# Mutating a nanobody against an acyl carrier protein

The nanobody covered a largely helical surface of an acyl carrier protein from Eubacteriales, where hydrophobic side chains lie among polar and acidic ones.

Target sequence: MEVWNIITQKIEDIKDVTVPITRESHLYTDLGFDSLAFVSLLFRLEEDFQISFGITEIEQCLQAGRLSELMESKIRERERVRRRP

Starting nanobody: QVKLQQSGGGLVQPGGSLRLSCAASESVLRNDAMGWYRQAPGNQRELVATISYSGDTLYADSVKGRFTISRDNAKNTVYLQMNNLEPGDTAVYYCNLLRLVSYESPRFYWGQGTQVTVSS

Predicted structure:
């Protein structure tokens, strides 16, 4: 399953979105997230994928495409570690 | 620049309780969230609890049922009541205010941190 499809589903689970979600979408300005919704999204992604976002990394995650790229990077890092033995 | 004034913390035995407070130097906006993150040595800073302006809450699973976050909007202050503390709760606790700004990076404001130590 593509990371992008997962992110868009999680966004829709958290907030009723009335506009199309694109990689350029800004979670606050375009999609109406408040700060709790933003933190909730990140927290759910961390739990579901067993990953951890650093504070400086999440500063760029209000744009949906950037969040997708960070997620892909974190998943690749987790899978690389698991395949090492 | 929002400044966060933390109070509380300290040394407590397992099963004990502590209350943390954090006051913002400016009015909290409707899209803001305030709360606490914690960091134990060798770990990344992790979410403990956060509360929206309207009072909706989010807790890390490890603290649910033991910790309660609350707010006093008139004082721009949030409180964390920590009950039934465990050695695993030992960390530096950082107050946080998160503010979203149109077409900009989110703004994170942090307190200076307070040590919580749970030890017999």
């Amino acid at each position: 399953m593509e990371v992008w499809n997962i992110i868009t589903q999680k966004i829709e689970d958290i907030k009723d979105v009335t506009v199309p979600i694109t990689r350029e979408s800004h979670l606050y300005t375009d999609l109406g997230f408040d700060s709790l919704a933003f933190v909730s999204l990140l927290f759910r992604l961390e739990e579901d994928f067993q990953i951890s976002f650093g504070i400086t990394e999440i500063e760029q995650c209000l744009q949906a495409g950037r969040l997708s790229e960070l997620m892909e990077s974190k998943i690749r890092e987790r899978e690389r570690v698991r395949r090492r033995p | 620049q929002v400044k966060l004034q933390q109070s509380g913390g300290g040394l407590v035995q397992p099963g004990g309780s502590l209350r943390l407070s954090c006051a913002a130097s400016e009015s909290v906006l409707r899209n803001d969230a305030m709360g606490w993150y914690r960091q134990a040595p060798g770990n990344q800073r992790e979410l403990v609890a956060t509360i929206s302006y309207s009072g909706d809450t989010l807790y890390a699973d490890s603290v649910k049922g033991r910790f309660t976050i609350s707010r006093d909007n008139a004082k721009n202050t949030v409180y964390l009541q920590m009950n039934n503390l465990e050695p695993g709760d030992t960390a530096v606790y950082y107050c946080n205010l998160l503010r979203l700004v149109s077409y900009e990076s989110p703004r994170f404001y942090w307190g200076q941190g307070t040590q919580v130590t749970v030890s017999s």

Numbering runs sequentially along each chain, not by an antibody scheme. All structures and outcomes here came from a prediction model and may not reflect real binding.

Initially, the binder's N31, A33 and L98 gathered around target S35, while CDR2 covered L36, V39, S40 and F43, and CDR3 stretched from Y28 to E59 and L62. Each mutant was compared with the parent sequence, the best design up to that point.

## A to P at position 33

The modelled interface deteriorated sharply. This CDR1 alanine had rested against target S35, and with proline no reliable complex emerged. Proline lacks a backbone NH and restricts the chain, which may have distorted the loop.

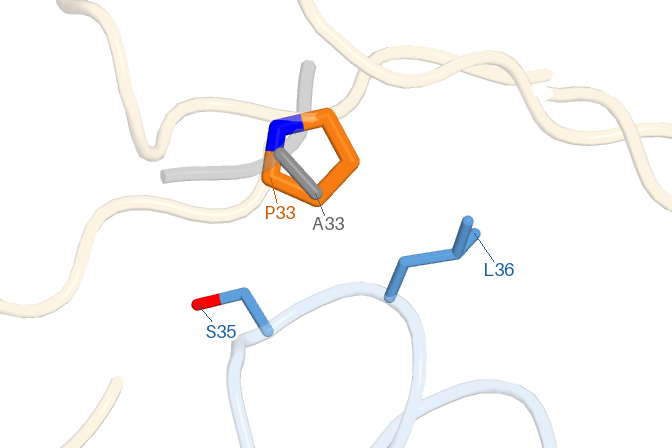
A to P at position 33 near target S35 and L36, with the old side chain gray, the new one orange and target residues blue. Each close-up shows one of several predicted models, with close polar atoms joined by dashes; some don't hold up in repeat predictions, and the text doesn't count them.

## L to Y at position 100

This CDR3 mutant was predicted to bind more tightly and became the parent sequence. Leucine had touched target Y28, D34, S35, F38 and L62. Tyrosine kept Y28 and L62 and exchanged the others for H26 and T29, a partly polar patch that plausibly suits its ring and hydroxyl. Binder A33 and T50 gained contact with L36, although N31 lost Y28 and Y103 lost its hydrogen bond to T29.

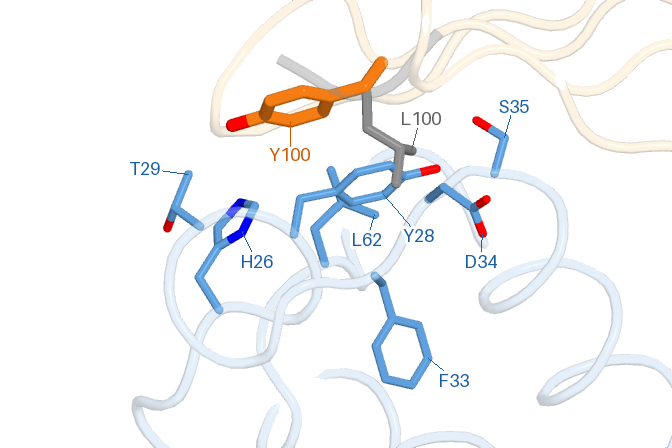
L to Y at position 100, with target H26, Y28, T29, D34, S35 and L62.

## L to I at position 58

The mutant was inferior by the score. In CDR2, leucine had lain against target V39, S40 and F43, whereas isoleucine met L36, V39 and S40. Both are hydrophobic, so shape probably made the difference.

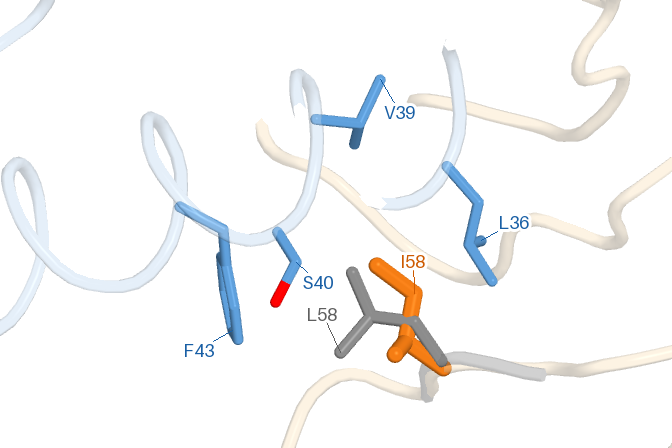
L to I at position 58, with target L36, V39, S40 and F43.

## L to N at position 98 and S to R at position 105

Together these CDR3 mutations were predicted to be severely damaging. L98 had packed against target S35 and hydrogen-bonded to it through the backbone, while S105 had bonded to the backbone of E59. No dependable pose remained, and either mutation could have been responsible.

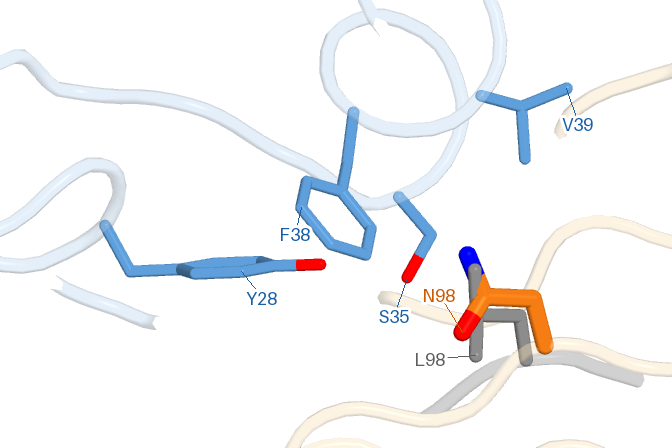
L to N at position 98, with target Y28, S35, F38 and V39.

## N to T at position 31 and T to L at position 50

The modelled interface improved, and both mutations were carried forward. T31 preserved the backbone hydrogen bonds to target S35 and added packing against Y28 and D34. In CDR2, L50 kept L36 and reached V39, which framework L47 released. Extra nonpolar contact may have helped at either site, but neither mutation was tried alone.

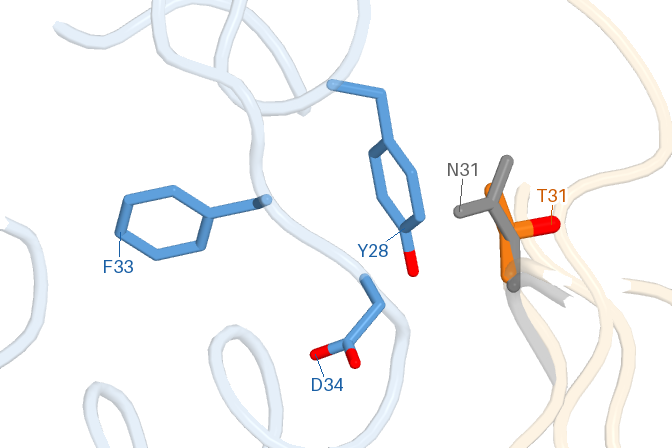
N to T at position 31, with target Y28, F33 and D34.

## L to I at position 98

Much weaker binding was predicted. Isoleucine still touched target S35 but lost the backbone hydrogen bond. The pose shifted: binder T31 lost Y28, D34 and a backbone bond to S35, while framework Q44, R45 and L47 met target S52, I55 and V39, respectively. The site appeared to need leucine's shape as well as its hydrophobicity.

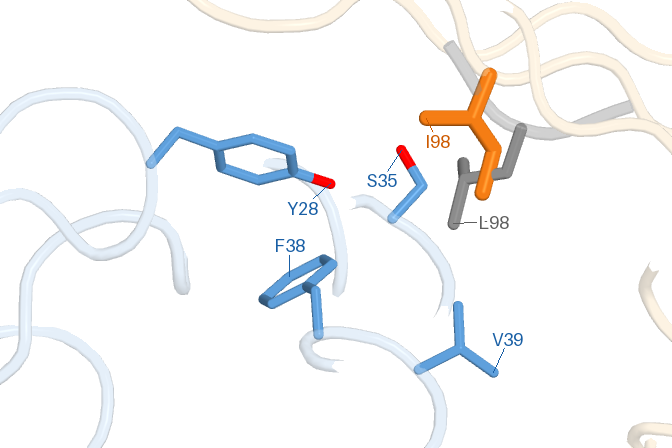
L to I at position 98, with target Y28, S35, F38 and V39.

## D to S at position 32 and P to R at position 106

This mutant was far inferior by the score. Binder D32 had only grazed target S35, while P106 had sat against F38 and L62. The model found no convincing pose afterwards. A long, charged arginine may have suited that hydrophobic patch poorly, though its effect was not isolated.

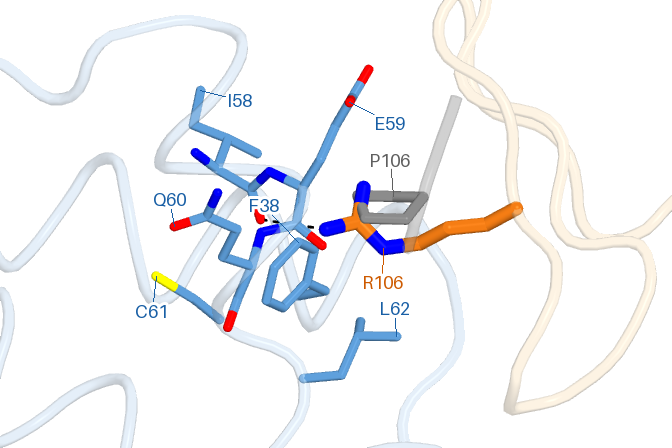
P to R at position 106, with target F38, E59 and L62.

## L to M at position 58 and E to K at position 104

The pair was predicted to be damaging. L58 by now only brushed target L36, V39 and S40, and methionine packed against S40 and F43. K104 retained just a faint contact with L62. Binder S105 gained E59, but Y103 lost its packing and hydrogen bond with H26. Reaching F43 thus did not guarantee improvement.

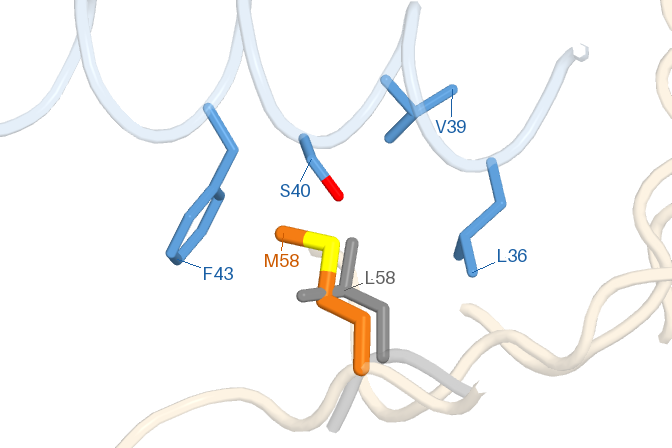
L to M at position 58, with target L36, V39, S40 and F43.

## T to V at position 57

The mutation was predicted to be tolerated, without gain, and was not kept. Both similarly sized side chains scarcely reached target L36, suggesting that this CDR2 hydroxyl contributed little.

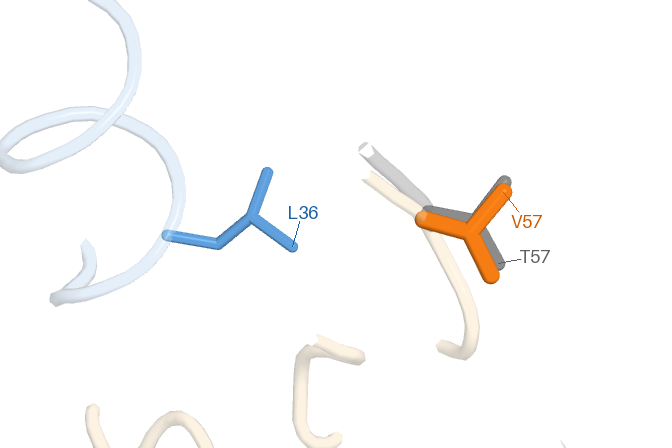
T to V at position 57, with target L36.

## L to N at position 98 and E to V at position 104

The modelled interface deteriorated badly. L98 had held target S35, whereas E104 had merely skirted E59 through L62, and the mutant gave no trustworthy pose. Every replacement of L98 had now fared very poorly, making asparagine the likelier cause.

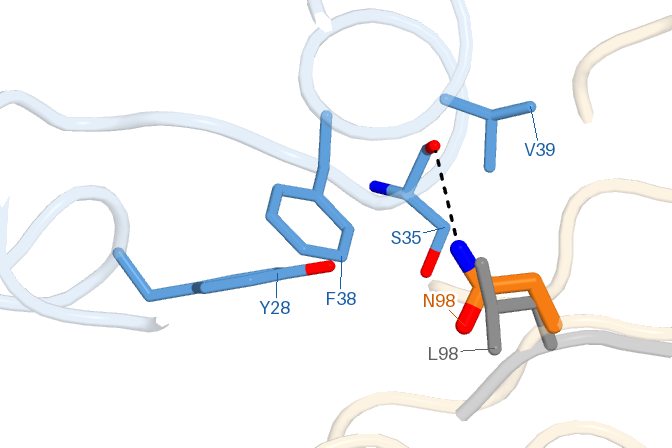
L to N at position 98, with target Y28, S35, F38 and V39.

## S to Y at position 102

This CDR3 mutant was predicted to bind more weakly. Serine had hardly touched target L62, while tyrosine packed against T29. Binder Y100 gained a hydrogen bond to H26 and S105 met E59, but Y103 lost its bond to H26 and T31 left Y28. The added bulk seemed to disturb its neighbours.

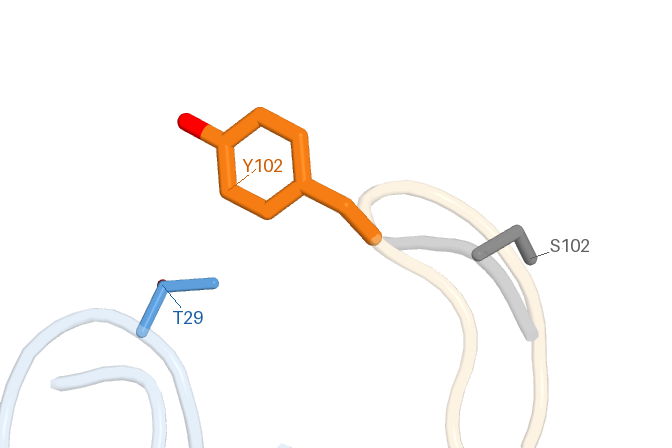
S to Y at position 102 with target T29, the old binder superimposed on the new pose.

## P to V at position 106

The mutation was predicted to be advantageous and entered the parent sequence. Proline had contacted target F38 and L62. Valine packed against Y28, E59 and L62 and formed a backbone-to-backbone hydrogen bond with E59, which binder F108 also now touched. Valine probably helped by supplying the backbone NH that proline lacks while staying compact and nonpolar.

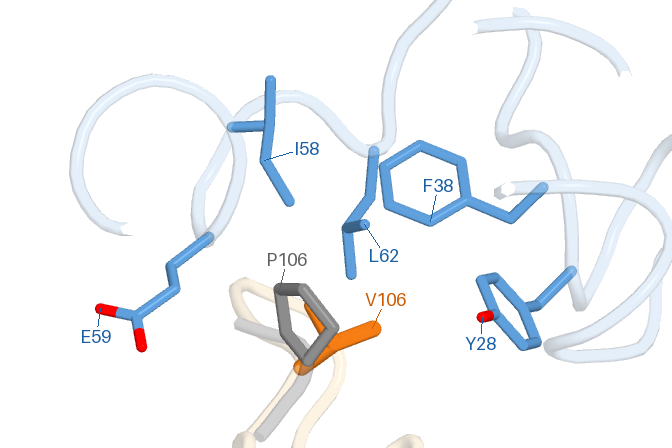
P to V at position 106, with target Y28, F38, E59 and L62.

## L to I at position 50

The score barely moved, so leucine stayed. It had contacted target V39, and isoleucine reached L36 as well, but binder L58 lost both. The hydrophobic packing was apparently just redistributed.

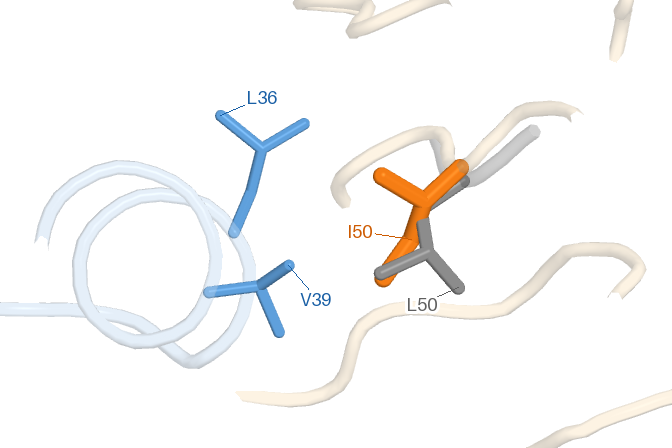
L to I at position 50, with target L36 and V39.

## S to T at position 52 and Y to M at position 103

Predicted binding weakened greatly. T52 touched target L36 as serine had. M103 kept T29 and the backbone bond to H26 but no longer packed against H26. Binder T31 lost D34 and Y100 lost T29, while V106 gained F38 and F108 a backbone bond to E59. Losing the ring may have mattered, although the extra methyl at position 52 could not be excluded.

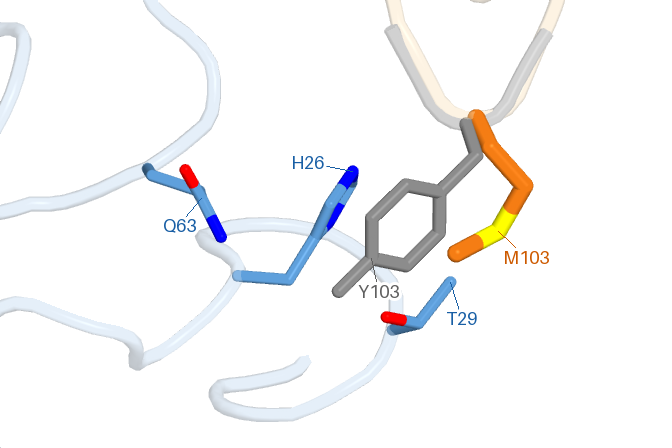
Y to M at position 103, with target H26, T29 and Q63.

## T to K at position 31 and E to Q at position 104

The modelled interface was about as good as before, and neither mutation was retained. K31 traded packing on target Y28 for a hydrogen bond to the backbone of F33, keeping D34 and the backbone bonds to S35. Q104 remained peripheral, like the glutamate.

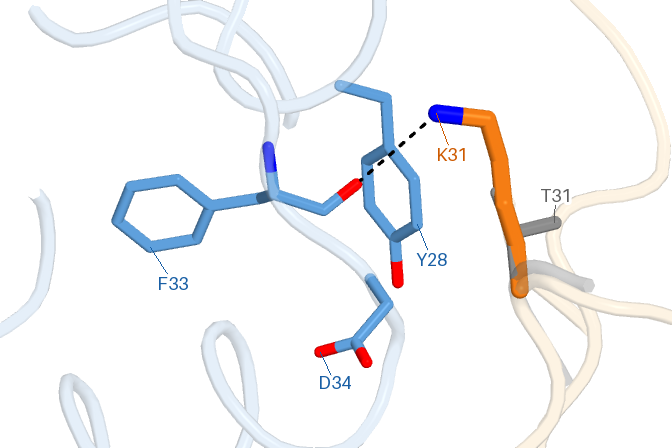
T to K at position 31, with target Y28, F33 and D34.

## E to D at position 104

This mutation was predicted to be neutral and was left out. Both acids made only glancing contact with target E59, Q60 and L62, so shortening the side chain presumably cost little.

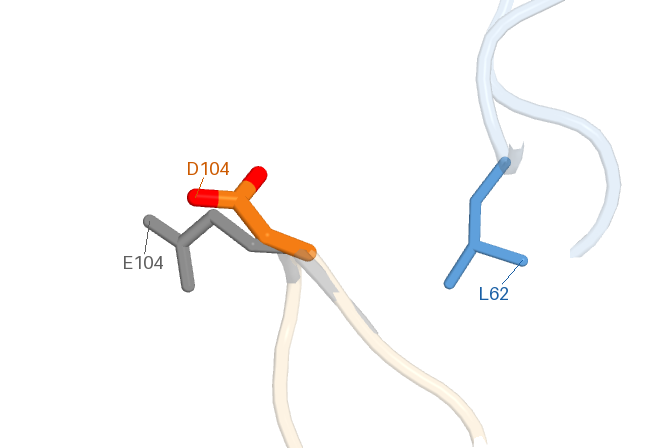
E to D at position 104, with target L62.

## What the target wants from a binder

The best design carried T31, L50, Y100 and V106. It was far superior to the start by the score, with a confidently modelled interface.

Final nanobody: QVKLQQSGGGLVQPGGSLRLSCAASESVLRTDAMGWYRQAPGNQRELVALISYSGDTLYADSVKGRFTISRDNAKNTVYLQMNNLEPGDTAVYYCNLLRYVSYESVRFYWGQGTQVTVSS

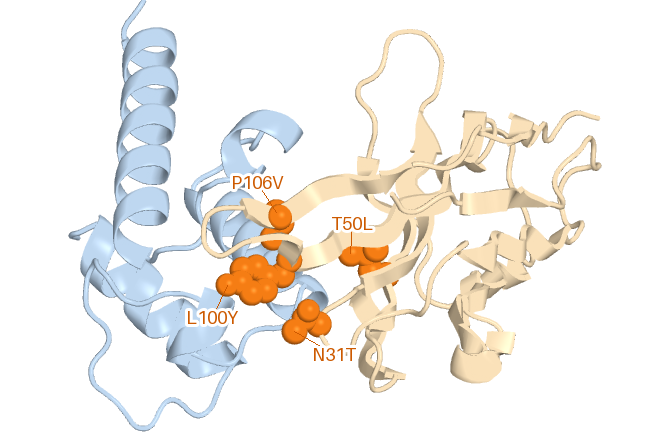
The final complex, with the target pale blue, the binder pale orange and side chains that differ from the start as orange spheres.

The predictions favored a binder that held target S35 through backbone hydrogen bonds from positions 31 and 98, with alanine at 33 and leucine at 98. Target L36 and V39 suited aliphatic side chains: leucine or isoleucine at 50, and preferably leucine at 58. Around target H26, Y28 and T29, the favored design used tyrosines at 100 and 103. Position 106 did best with a small hydrophobic residue able to bond to the backbone of E59, while F108 and W110, never varied, covered target I55.

Positions 57 and 104 accepted conservative changes, and 31 accommodated lysine. The predictions argued against proline at 33, replacing L98, a bulky ring at 102 and, less certainly, arginine at 105 or 106 and losing the ring at 103.